# Antibody recognition of an acidic helix on a YcgL domain protein

## The helix and the antibody that faces it

The most distinctive feature of this site is a glutamate on a surface helix, with a second glutamate and an arginine close by. The target is the YcgL domain-containing protein IMCC3088_283, from bacteria, and the binder is an antibody Fv with one heavy and one light variable domain. No laboratory measurement stands behind this note: the structures are modelled, and every effect is called from a structure prediction model's own rating of the interface.

Target sequence: MLTQIYASDRKPGYYLYVPKDANLQDLPEALIKPLGALRKSLLLMITPAQKLANADPVKVLESLTERGFYLQLPPKDDPLEALYS

Starting antibody: VH: DVQLQESGPSLVKPSQTLSLTCSVTGDSISGGSWSWIRKFPGNRLEYMGYVLFTGTTNYNPSLKSRISITRDTSKNQYYLDLNSVTTEDTATYYCANRRYAYWGQGTLVTVSA VL: DIVLTQSPATLSVTPGNSVSLSCRASQSILGYVHWYQQKSHESPRLLIKAFGQRASGIPSRFSGSGSGTDFTLSINSVETEDFGMYFCQQDESNPYTFGGGTKLEIK

A model of the two together, with the target as the first chain:
């Protein structure tokens, strides 16, 4: 699935995955508002074999097909996350 | 109109394999994600796992050694196999698809000697 | 495992009044919380999808909100068809888990 990944400046380490042609204005306010400004980070063809740093590609594909987005969580015990709180 | 229907035996003996079929009409199982969920006596729900449109699976870790979810796209069916059952596996079993918010009617499976 | 605790276990309401059903997570989670309705002898019905989205065909009197550990299903102007069991479910972390349910009944 061809996937556009956005990075959040307000929430470092959070990434929003959407299908390439998705309109971000169609996504729920509860998802988008906490992320603040979003910038394009990467355009990627995701398959079940695609290695992702902090995400299971099967779970990502399931989320994209079932709800049209995937919000990537930061890694647990990330010391950089503690510095930005 | 999407419909899901569980079928299989209502009684299974301990140590045997519980095998169920979900027949899907109104949509193709070649797309989306197709799940099994069970409801124990006392209204406790447990998510068992899913098979994705790619054929890959995701299982509840507590069942990982015993569960297999498979599909046959030519029959538009997907399946649950749960090995080595005990009386604690007695439950109502549902097949479900979340994209369309459809659940089968559920089938009660009793595990008894 | 993420434990979801629903409260109250039973909620009695007069039709026409509004209610809120609570789902509390054992740890902070994102908005990957779903809500289902299940009436006696029926299969569950999806009401609210992740991040508070109403499922297709669900009346606007149902709404989902919350963040962190506290998630809420609100039903404005309860109708007689709304009585039954309500379950929350998270799919942020494997294993995916359900709450124990809240029974909504006529007062």
């Amino acid at each position: 699935m061809l996937t556009q990944i956005y990075a959040s400046d307000r929430k470092p380490g959070y990434y929003l995955y959407v299908p390439k042609d998705a309109n971000l204005q169609d996504l729920p306010e509860a998802l988008i508002k906490p992320l603040g400004a979003l910038r394009k980070s990467l355009l990627l063809m995701i398959t079940p074999a695609q290695k992702l740093a902090n995400a299971d590609p099967v779970k990502v594909l399931e989320s994209l097909t079932e709800r049209g987005f995937y919000l990537q969580l930061p890694p647990k015990d990330d010391p950089l996350e503690a510095l930005y709180s | 109109d999407v419909q899901l229907q569980e079928s299989g035996p209502s009684l299974v003996k301990p140590s045997q394999t519980l095998s169920l079929t979900c027949s899907v009409t109104g949509d193709s199982i070649s797309g989306g994600s197709w799940s099994w969920i069970r409801k124990f006596p006392g209204n406790r729900l447990e998510y068992m796992g899913y098979v994705l449109f790619t054929g890959t699976t995701n299982y509840n870790p507590s069942l990982k050694s015993r569960i297999s979810i498979t599909r046959d796209t030519s029959k538009n069916q997907y399946y649950l196999d749960l090995n080595s059952v005990t009386t604690e596996d007695t439950a109502t079993y549902y097949c479900a698809n979340r994209r369309y918010a459809y659940w089968g009617q559920g089938t009660l499976v009793t595990v008894s000697a | 495992d993420i434990v979801l605790t629903q409260s109250p276990a039973t909620l009695s309401v007069t039709p026409g009044n509004s209610v809120s059903l609570s789902c509390r997570a054992s740890q902070s989670i994102l908005g990957y919380v779903h809500w289902y309705q299940q009436k006696s002898h029926e299969s569950p019905r999806l009401l609210i999808k992740a991040f508070g989205q109403r499922a297709s065909g669900i009346p606007s009197r149902f709404s989902g909100s919350g963040s962190g550990t506290d998630f809420t299903l609100s039903i404005n102007s309860v109708e007689t068809e709304d009585f039954g069991m309500y379950f929350c479910q998270q799919d942020e972390s494997n294993p995916y888990t359900f709450g124990g349910g809240t029974k909504l009944e006529i007062k």

Numbering is sequential along each chain, so it can differ from standard antibody schemes.

The central glutamate is target Glu62; its neighbors are target Glu66 and Arg67. In the starting model, heavy Arg98 forms a salt bridge with Glu62, while heavy Ser33, Tyr50 and Leu52 lie against the same residue. Light Asp91 pairs with Arg67. Light Phe51 fills a greasy patch made by target Pro28, Ala30, Leu31, Phe69 and Leu71. This antibody is the first incumbent, and each mutant below is compared with the incumbent of its moment.

## Heavy-chain loops over the helix

The first mutant combines heavy serine 33 to phenylalanine, heavy arginine 98 to tyrosine and light leucine 30 to arginine. Ser33 touches Glu62 and Glu66 and makes a backbone hydrogen bond to Glu66; Arg98 holds the salt bridge with Glu62; light Leu30 rests on target Tyr14, Leu71 and Leu73. The computed verdict on the trio is a large loss, and the incumbent stays. The model cannot place the new side chains reliably. Losing the positive charge opposite Glu62 may contribute, but the three substitutions cannot be separated.

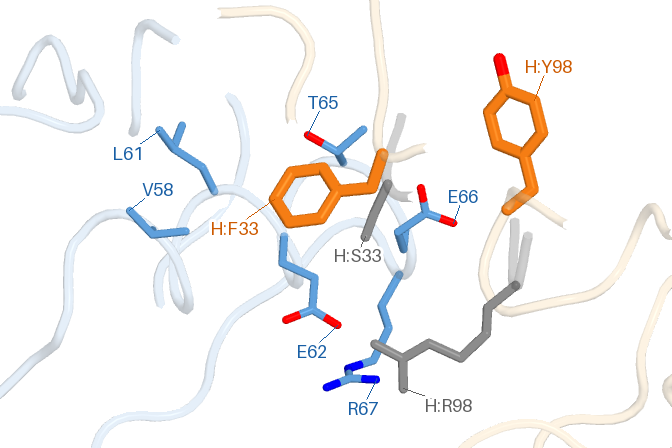
Heavy serine 33 to phenylalanine and arginine 98 to tyrosine near target Glu62, Glu66 and Arg67, with the old side chains gray, the new ones orange and the target's residues blue. These views use one predicted model apiece and draw its polar contacts as dashes; the text follows the consensus of the predictions, so the two can differ.

The next mutant carries one substitution, heavy serine 33 to tyrosine, in the first heavy-chain loop. The serine is small and sits close to both glutamates. Relative to the incumbent, this mutant probably binds much worse by the model's reckoning, and it is set aside. No trustworthy arrangement of Tyr33 emerges. Size is the likely problem: a bulky ring replaces a very small side chain in a close contact.

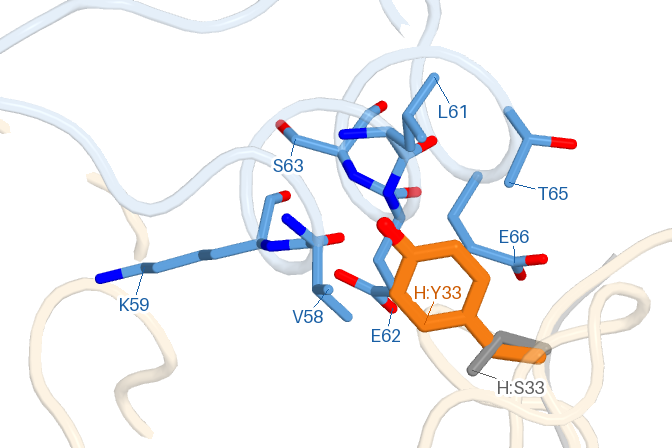
Heavy serine 33 to tyrosine, laid onto the earlier design's pose, near target Glu62, Thr65 and Glu66.

Three heavy-chain substitutions come together next: phenylalanine 53 to leucine, threonine 54 to serine and arginine 99 to glutamine. In the incumbent, Phe53 lies on target Thr65, Thr54 on target Pro48 and Arg99 along Glu66. Together they are predicted to weaken binding, a plain loss, so the incumbent remains. The new contacts cannot be read with confidence. Glutamine lacks arginine's charge, which may matter beside a glutamate, but the other two changes could share the blame.

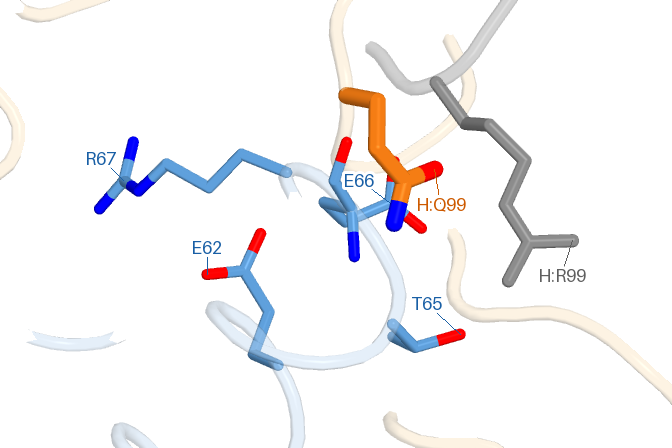
Heavy arginine 99 to glutamine, laid onto the earlier design's pose, near target Glu62, Glu66 and Arg67.

## Light-chain loops beside the helix and strands

In the third light-chain loop, the substitution is glutamate 92 to asparagine. Glu92 makes a backbone hydrogen bond to target Lys59 and rests on target Leu73. Carrying Asn92, the antibody forms a modelled interaction with the target that is stronger than the incumbent's, so this mutant becomes the new incumbent. The backbone bond to Lys59 persists, while the contact with Leu73 disappears and heavy Ser33 no longer lies against Glu62. These contacts do not explain the gain.

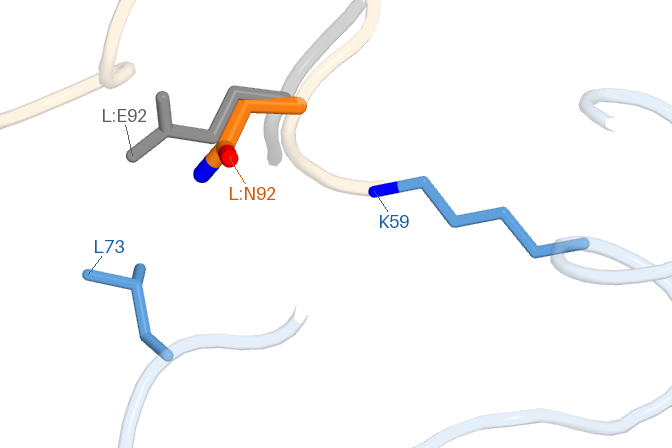
Light glutamate 92 to asparagine near target Lys59 and Leu73.

Light isoleucine 29 to valine follows, in the first light-chain loop, where Ile29 has no steady contact with the target. As a variant of the incumbent, this mutant is predicted to be an equally effective binder, and it is not carried forward. Val29 also makes no steady contact. That fits a small change between two similar greasy side chains away from the target.

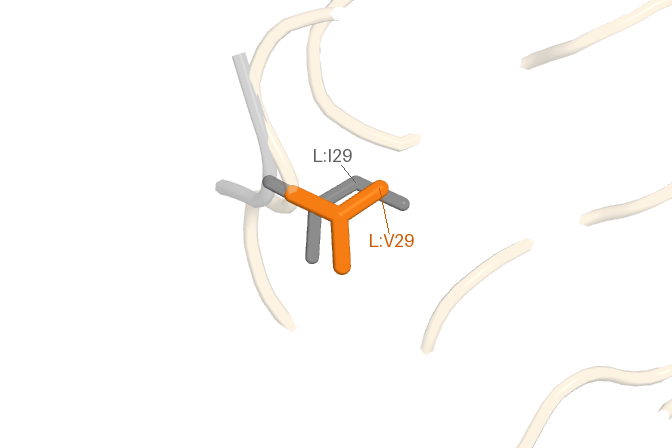
Light isoleucine 29 to valine, with no target residue close enough to be drawn.

## Both chains around the helix, and the third heavy-chain loop

The next mutant joins heavy serine 33 to asparagine, heavy phenylalanine 53 to tryptophan and light phenylalanine 51 to methionine. At this stage Ser33 contacts Glu66 through its backbone hydrogen bond and by packing, Phe53 touches target Met1 and Thr65, and light Phe51 fills its patch around Leu31 and Phe69. For this mutant, predicted affinity relative to the incumbent falls sharply, and the incumbent stays. None of the three new side chains is placed reliably. Asparagine is larger than serine, and methionine gives up an aromatic ring, but neither effect is isolated.

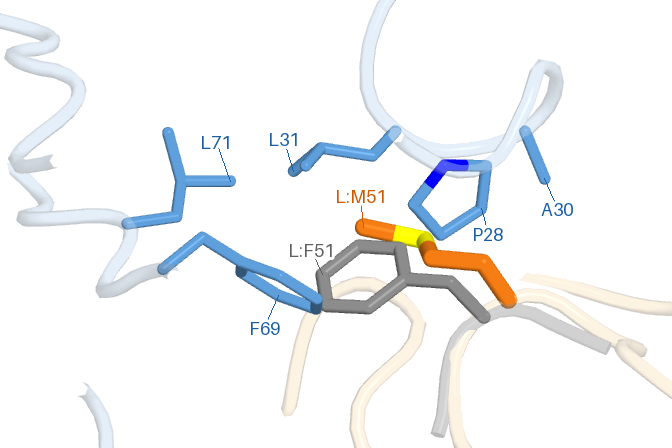
Light phenylalanine 51 to methionine, laid onto the earlier design's pose, near target Pro28, Ala30, Leu31, Phe69 and Leu71.

Another triple mutant takes heavy glycine 32 to isoleucine, arginine 99 to lysine and tyrosine 100 to methionine. Gly32 only grazes Thr65 and Glu66; Arg99 makes a backbone hydrogen bond to Glu66 and lies along it; Tyr100 has no steady target contact. The computed verdict is again a large loss, with the incumbent unchanged. The model commits to no clear placement for the new residues. Bulk at a former glycine is one plausible cause among three changes.

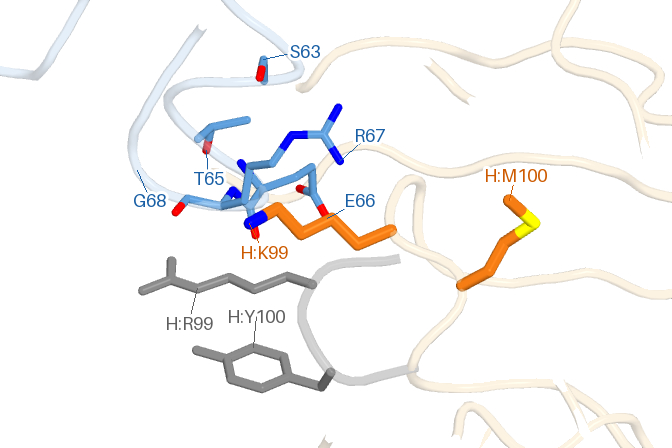
Heavy arginine 99 to lysine and tyrosine 100 to methionine, laid onto the earlier design's pose, near target Thr65, Glu66 and Arg67.

Heavy arginine 99 to lysine and tyrosine 100 to methionine return, now with light asparagine 94 to glutamate and with Gly32 intact. Light Asn94, like Tyr100, has no steady contact beforehand. Relative to the incumbent, this mutant probably binds worse according to the model, and it is dropped. The antibody shifts on the target. Glu94 gains a salt bridge with Lys59, heavy Ser33 gains a hydrogen bond to Glu62, and heavy Tyr50 gains one to Lys59. Lys99 still lies on Glu66 but loses its backbone bond and sits near the like-charged Arg67. The new salt bridge evidently does not offset the other changes, though the contacts do not say which matters most.

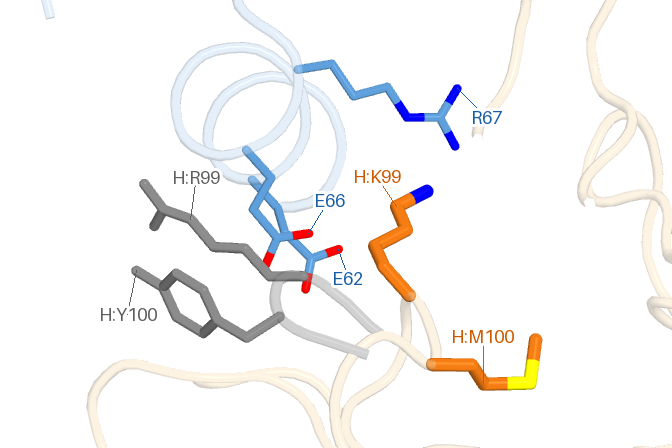
Heavy arginine 99 to lysine and tyrosine 100 to methionine, with the old binder laid onto the new pose, near target Glu62, Glu66 and Arg67.

## Heavy position 50 and the paired arginines

The next mutant combines heavy tyrosine 50 to tryptophan, light leucine 30 to isoleucine and light glutamine 53 to alanine. Tyr50 lies against target Val58 and Glu62, light Leu30 against Leu71 and Leu73, and light Gln53 against Pro28. The trio is predicted to improve binding, a plain gain, and becomes the new incumbent. Trp50 keeps both of its partners, Ile30 keeps only Leu73, and Ala53 stays on Pro28. Around them, Ser33 gains a hydrogen bond to Glu62, and the salt bridge to Glu62 passes from Arg98 to Arg99. Tryptophan's larger aromatic surface may help, but the credit belongs to the three together.

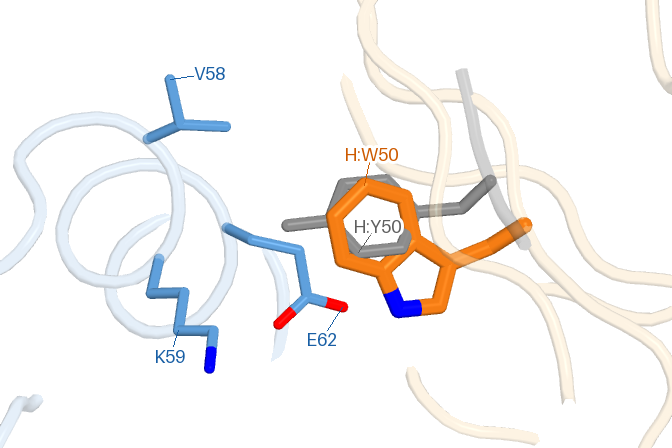
Heavy tyrosine 50 to tryptophan near target Val58, Lys59 and Glu62.

Heavy arginine 99 to asparagine now tests that salt bridge alone. Arg99 also makes a backbone hydrogen bond to Glu66 and tolerates the nearby positive charge of Arg67. Carrying Asn99, the antibody forms a predicted interaction far weaker than the incumbent's, and the incumbent holds. The backbone bond to Glu66 survives, but the salt bridge is gone, as are Ser33's hydrogen bond and packing on Glu62. Loss of the positive charge is the likeliest reason.

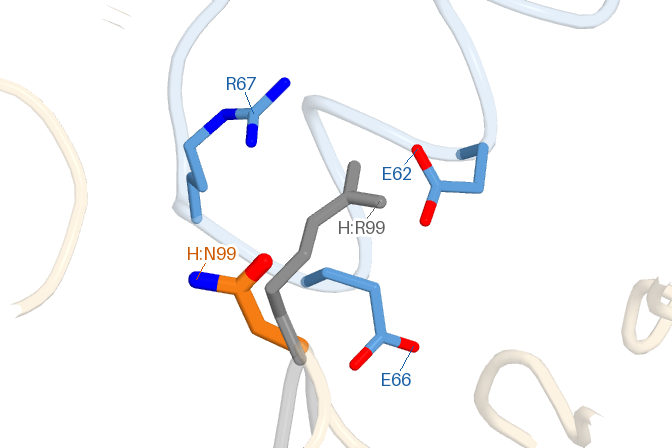
Heavy arginine 99 to asparagine near target Glu62, Glu66 and Arg67.

Heavy arginine 99 to lysine, this time alone, replaces the same salt bridge and backbone bond with a side chain that keeps the charge. As a variant of the incumbent, it is predicted to be a weaker binder, by a plain margin, and is not kept. Lys99 retains the backbone bond and lies on Glu66, while Arg98 resumes the salt bridge with Glu62. Ser33 again loses its contacts with Glu62. Charge alone therefore seems insufficient; the shape of arginine probably matters too.

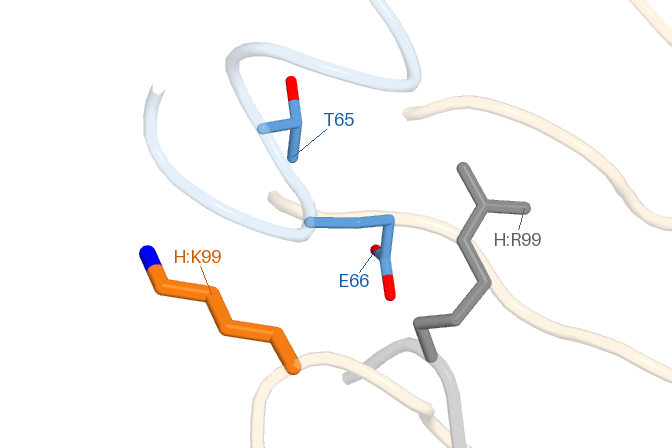
Heavy arginine 99 to lysine, with the old binder laid onto the new pose, near target Thr65 and Glu66.

## Light residue 29 and heavy residues 32 and 100

Light isoleucine 29 to valine reappears, now on the changed background. Ile29 still has no steady target contact. Relative to the incumbent, predicted affinity rises, and this mutant becomes the new incumbent. Val29 makes no steady contact either, but neighboring light Tyr32 now also rests on target Phe69. An indirect effect of the slightly smaller side chain is possible; the contacts give no firmer explanation.

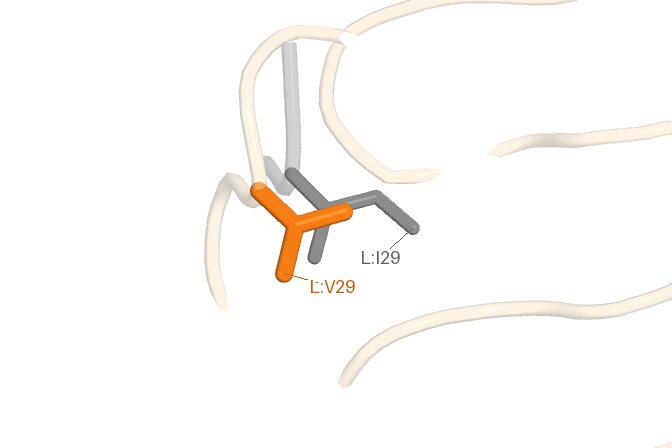
Light isoleucine 29 to valine in the changed background, with no target residue close enough to be drawn.

Heavy glycine 32 to isoleucine is next examined alone, at a position that just skims Thr65 and Glu66. The computed verdict is a large loss, and the incumbent stays. Ile32 finds no steady contact. Next door, Ser33 loses its backbone bond to Glu66 and its contacts with Glu62, gaining only a side-chain hydrogen bond to Glu66. Added bulk where glycine has no side chain probably disturbs the loop.

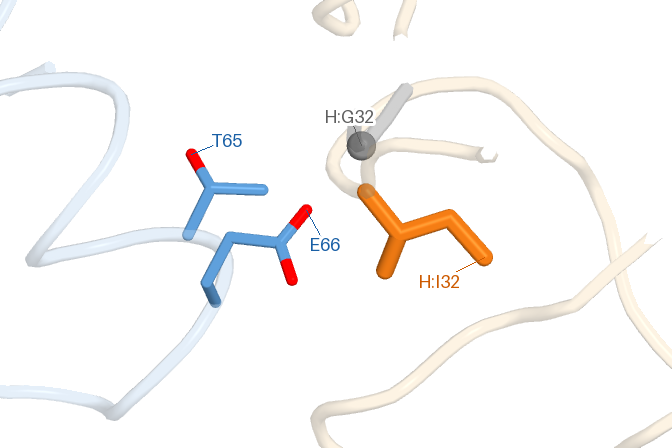
Heavy glycine 32 to isoleucine near target Thr65 and Glu66.

The triple mutant of heavy glycine 32 to isoleucine, arginine 99 to lysine and tyrosine 100 to methionine is also built on this incumbent, where Arg99 holds the salt bridge with Glu62 and Tyr100 still has no steady contact. Relative to the incumbent, it probably binds much worse in the model's estimate, and it goes no further. The new side chains have no dependable placement. The bulk of Ile32 is a likely contributor, though the combination does not apportion the loss.

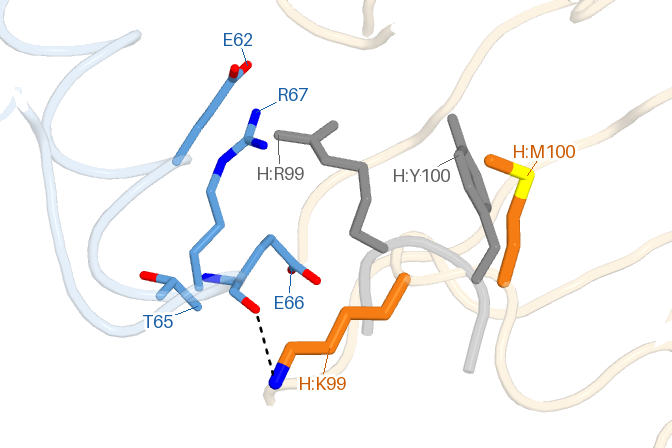
Heavy glycine 32 to isoleucine, arginine 99 to lysine and tyrosine 100 to methionine: the close-up shows positions 99 and 100 near target Glu62, Thr65, Glu66 and Arg67.

Heavy tyrosine 100 to methionine stands alone in the next mutant, removing an aromatic ring that makes no steady target contact. It is predicted to weaken binding severely, so the incumbent is retained. Met100 touches nothing steadily either. Yet Arg99 loses its salt bridge with Glu62, Arg98 its backbone bond to Glu66, and Ser33 its packing on Glu62, while light His34 gains a hydrogen bond to Arg67. The tyrosine probably supports the arginine loop indirectly.

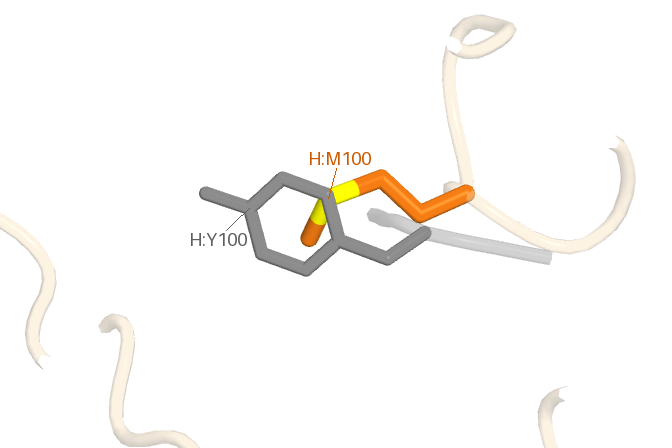
Heavy tyrosine 100 to methionine, with no target residue close enough to be drawn.

## The complex as a whole

The overall best is therefore the incumbent established by light valine 29. It differs from the starting antibody by heavy Trp50 and light Val29, Ile30, Ala53 and Asn92, and it is predicted to bind far better. The model is only moderately confident in this interface.

Best antibody: VH: DVQLQESGPSLVKPSQTLSLTCSVTGDSISGGSWSWIRKFPGNRLEYMGWVLFTGTTNYNPSLKSRISITRDTSKNQYYLDLNSVTTEDTATYYCANRRYAYWGQGTLVTVSA VL: DIVLTQSPATLSVTPGNSVSLSCRASQSVIGYVHWYQQKSHESPRLLIKAFGARASGIPSRFSGSGSGTDFTLSINSVETEDFGMYFCQQDNSNPYTFGGGTKLEIK

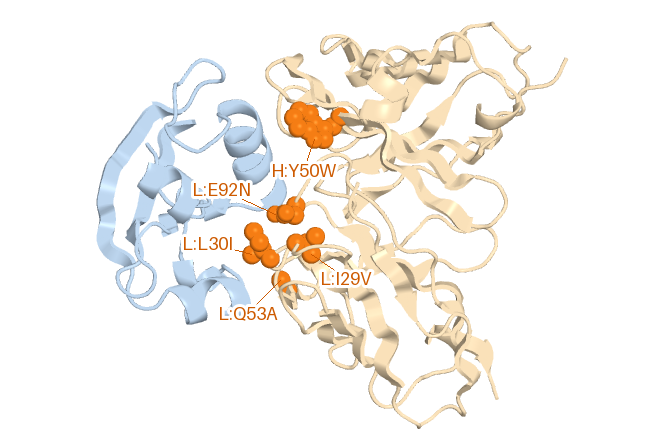
The whole final complex, with the target pale blue, the binder pale orange and the side chains that differ from the start shown as orange spheres.

## What this target wants from a binder

The predictions favor a heavy chain that meets Glu62 and Glu66 with positive charge and small, close-fitting residues. Position 99 favors arginine: asparagine and lysine each lose when tested alone, asparagine more heavily, and glutamine appears only in a losing group. Arginine 98 can also reach Glu62, but its only replacement, tyrosine, comes in a failed trio, so its own importance is unsettled.

Heavy position 33 favors serine. Tyrosine alone is strongly disfavored, and phenylalanine and asparagine appear only in failing combinations. Position 32 favors glycine, and isoleucine there should be avoided. Position 100 favors tyrosine over methionine despite its lack of steady target contact, a reminder that a residue can matter without touching the target. Tryptophan at position 50 looks favorable, but only as part of a successful trio.

On the light chain, Asp91 supplies the negative charge that pairs with Arg67 and is never varied. Phe51 offers aromatic bulk to the patch around Leu31 and Phe69; methionine there is tried only in a failed group. Asparagine is favored over glutamate at position 92, for reasons the contacts leave open. Isoleucine 30 and alanine 53 share their gain with Trp50. Valine 29 is neutral on one background and helpful on another, so its value appears to depend on its surroundings.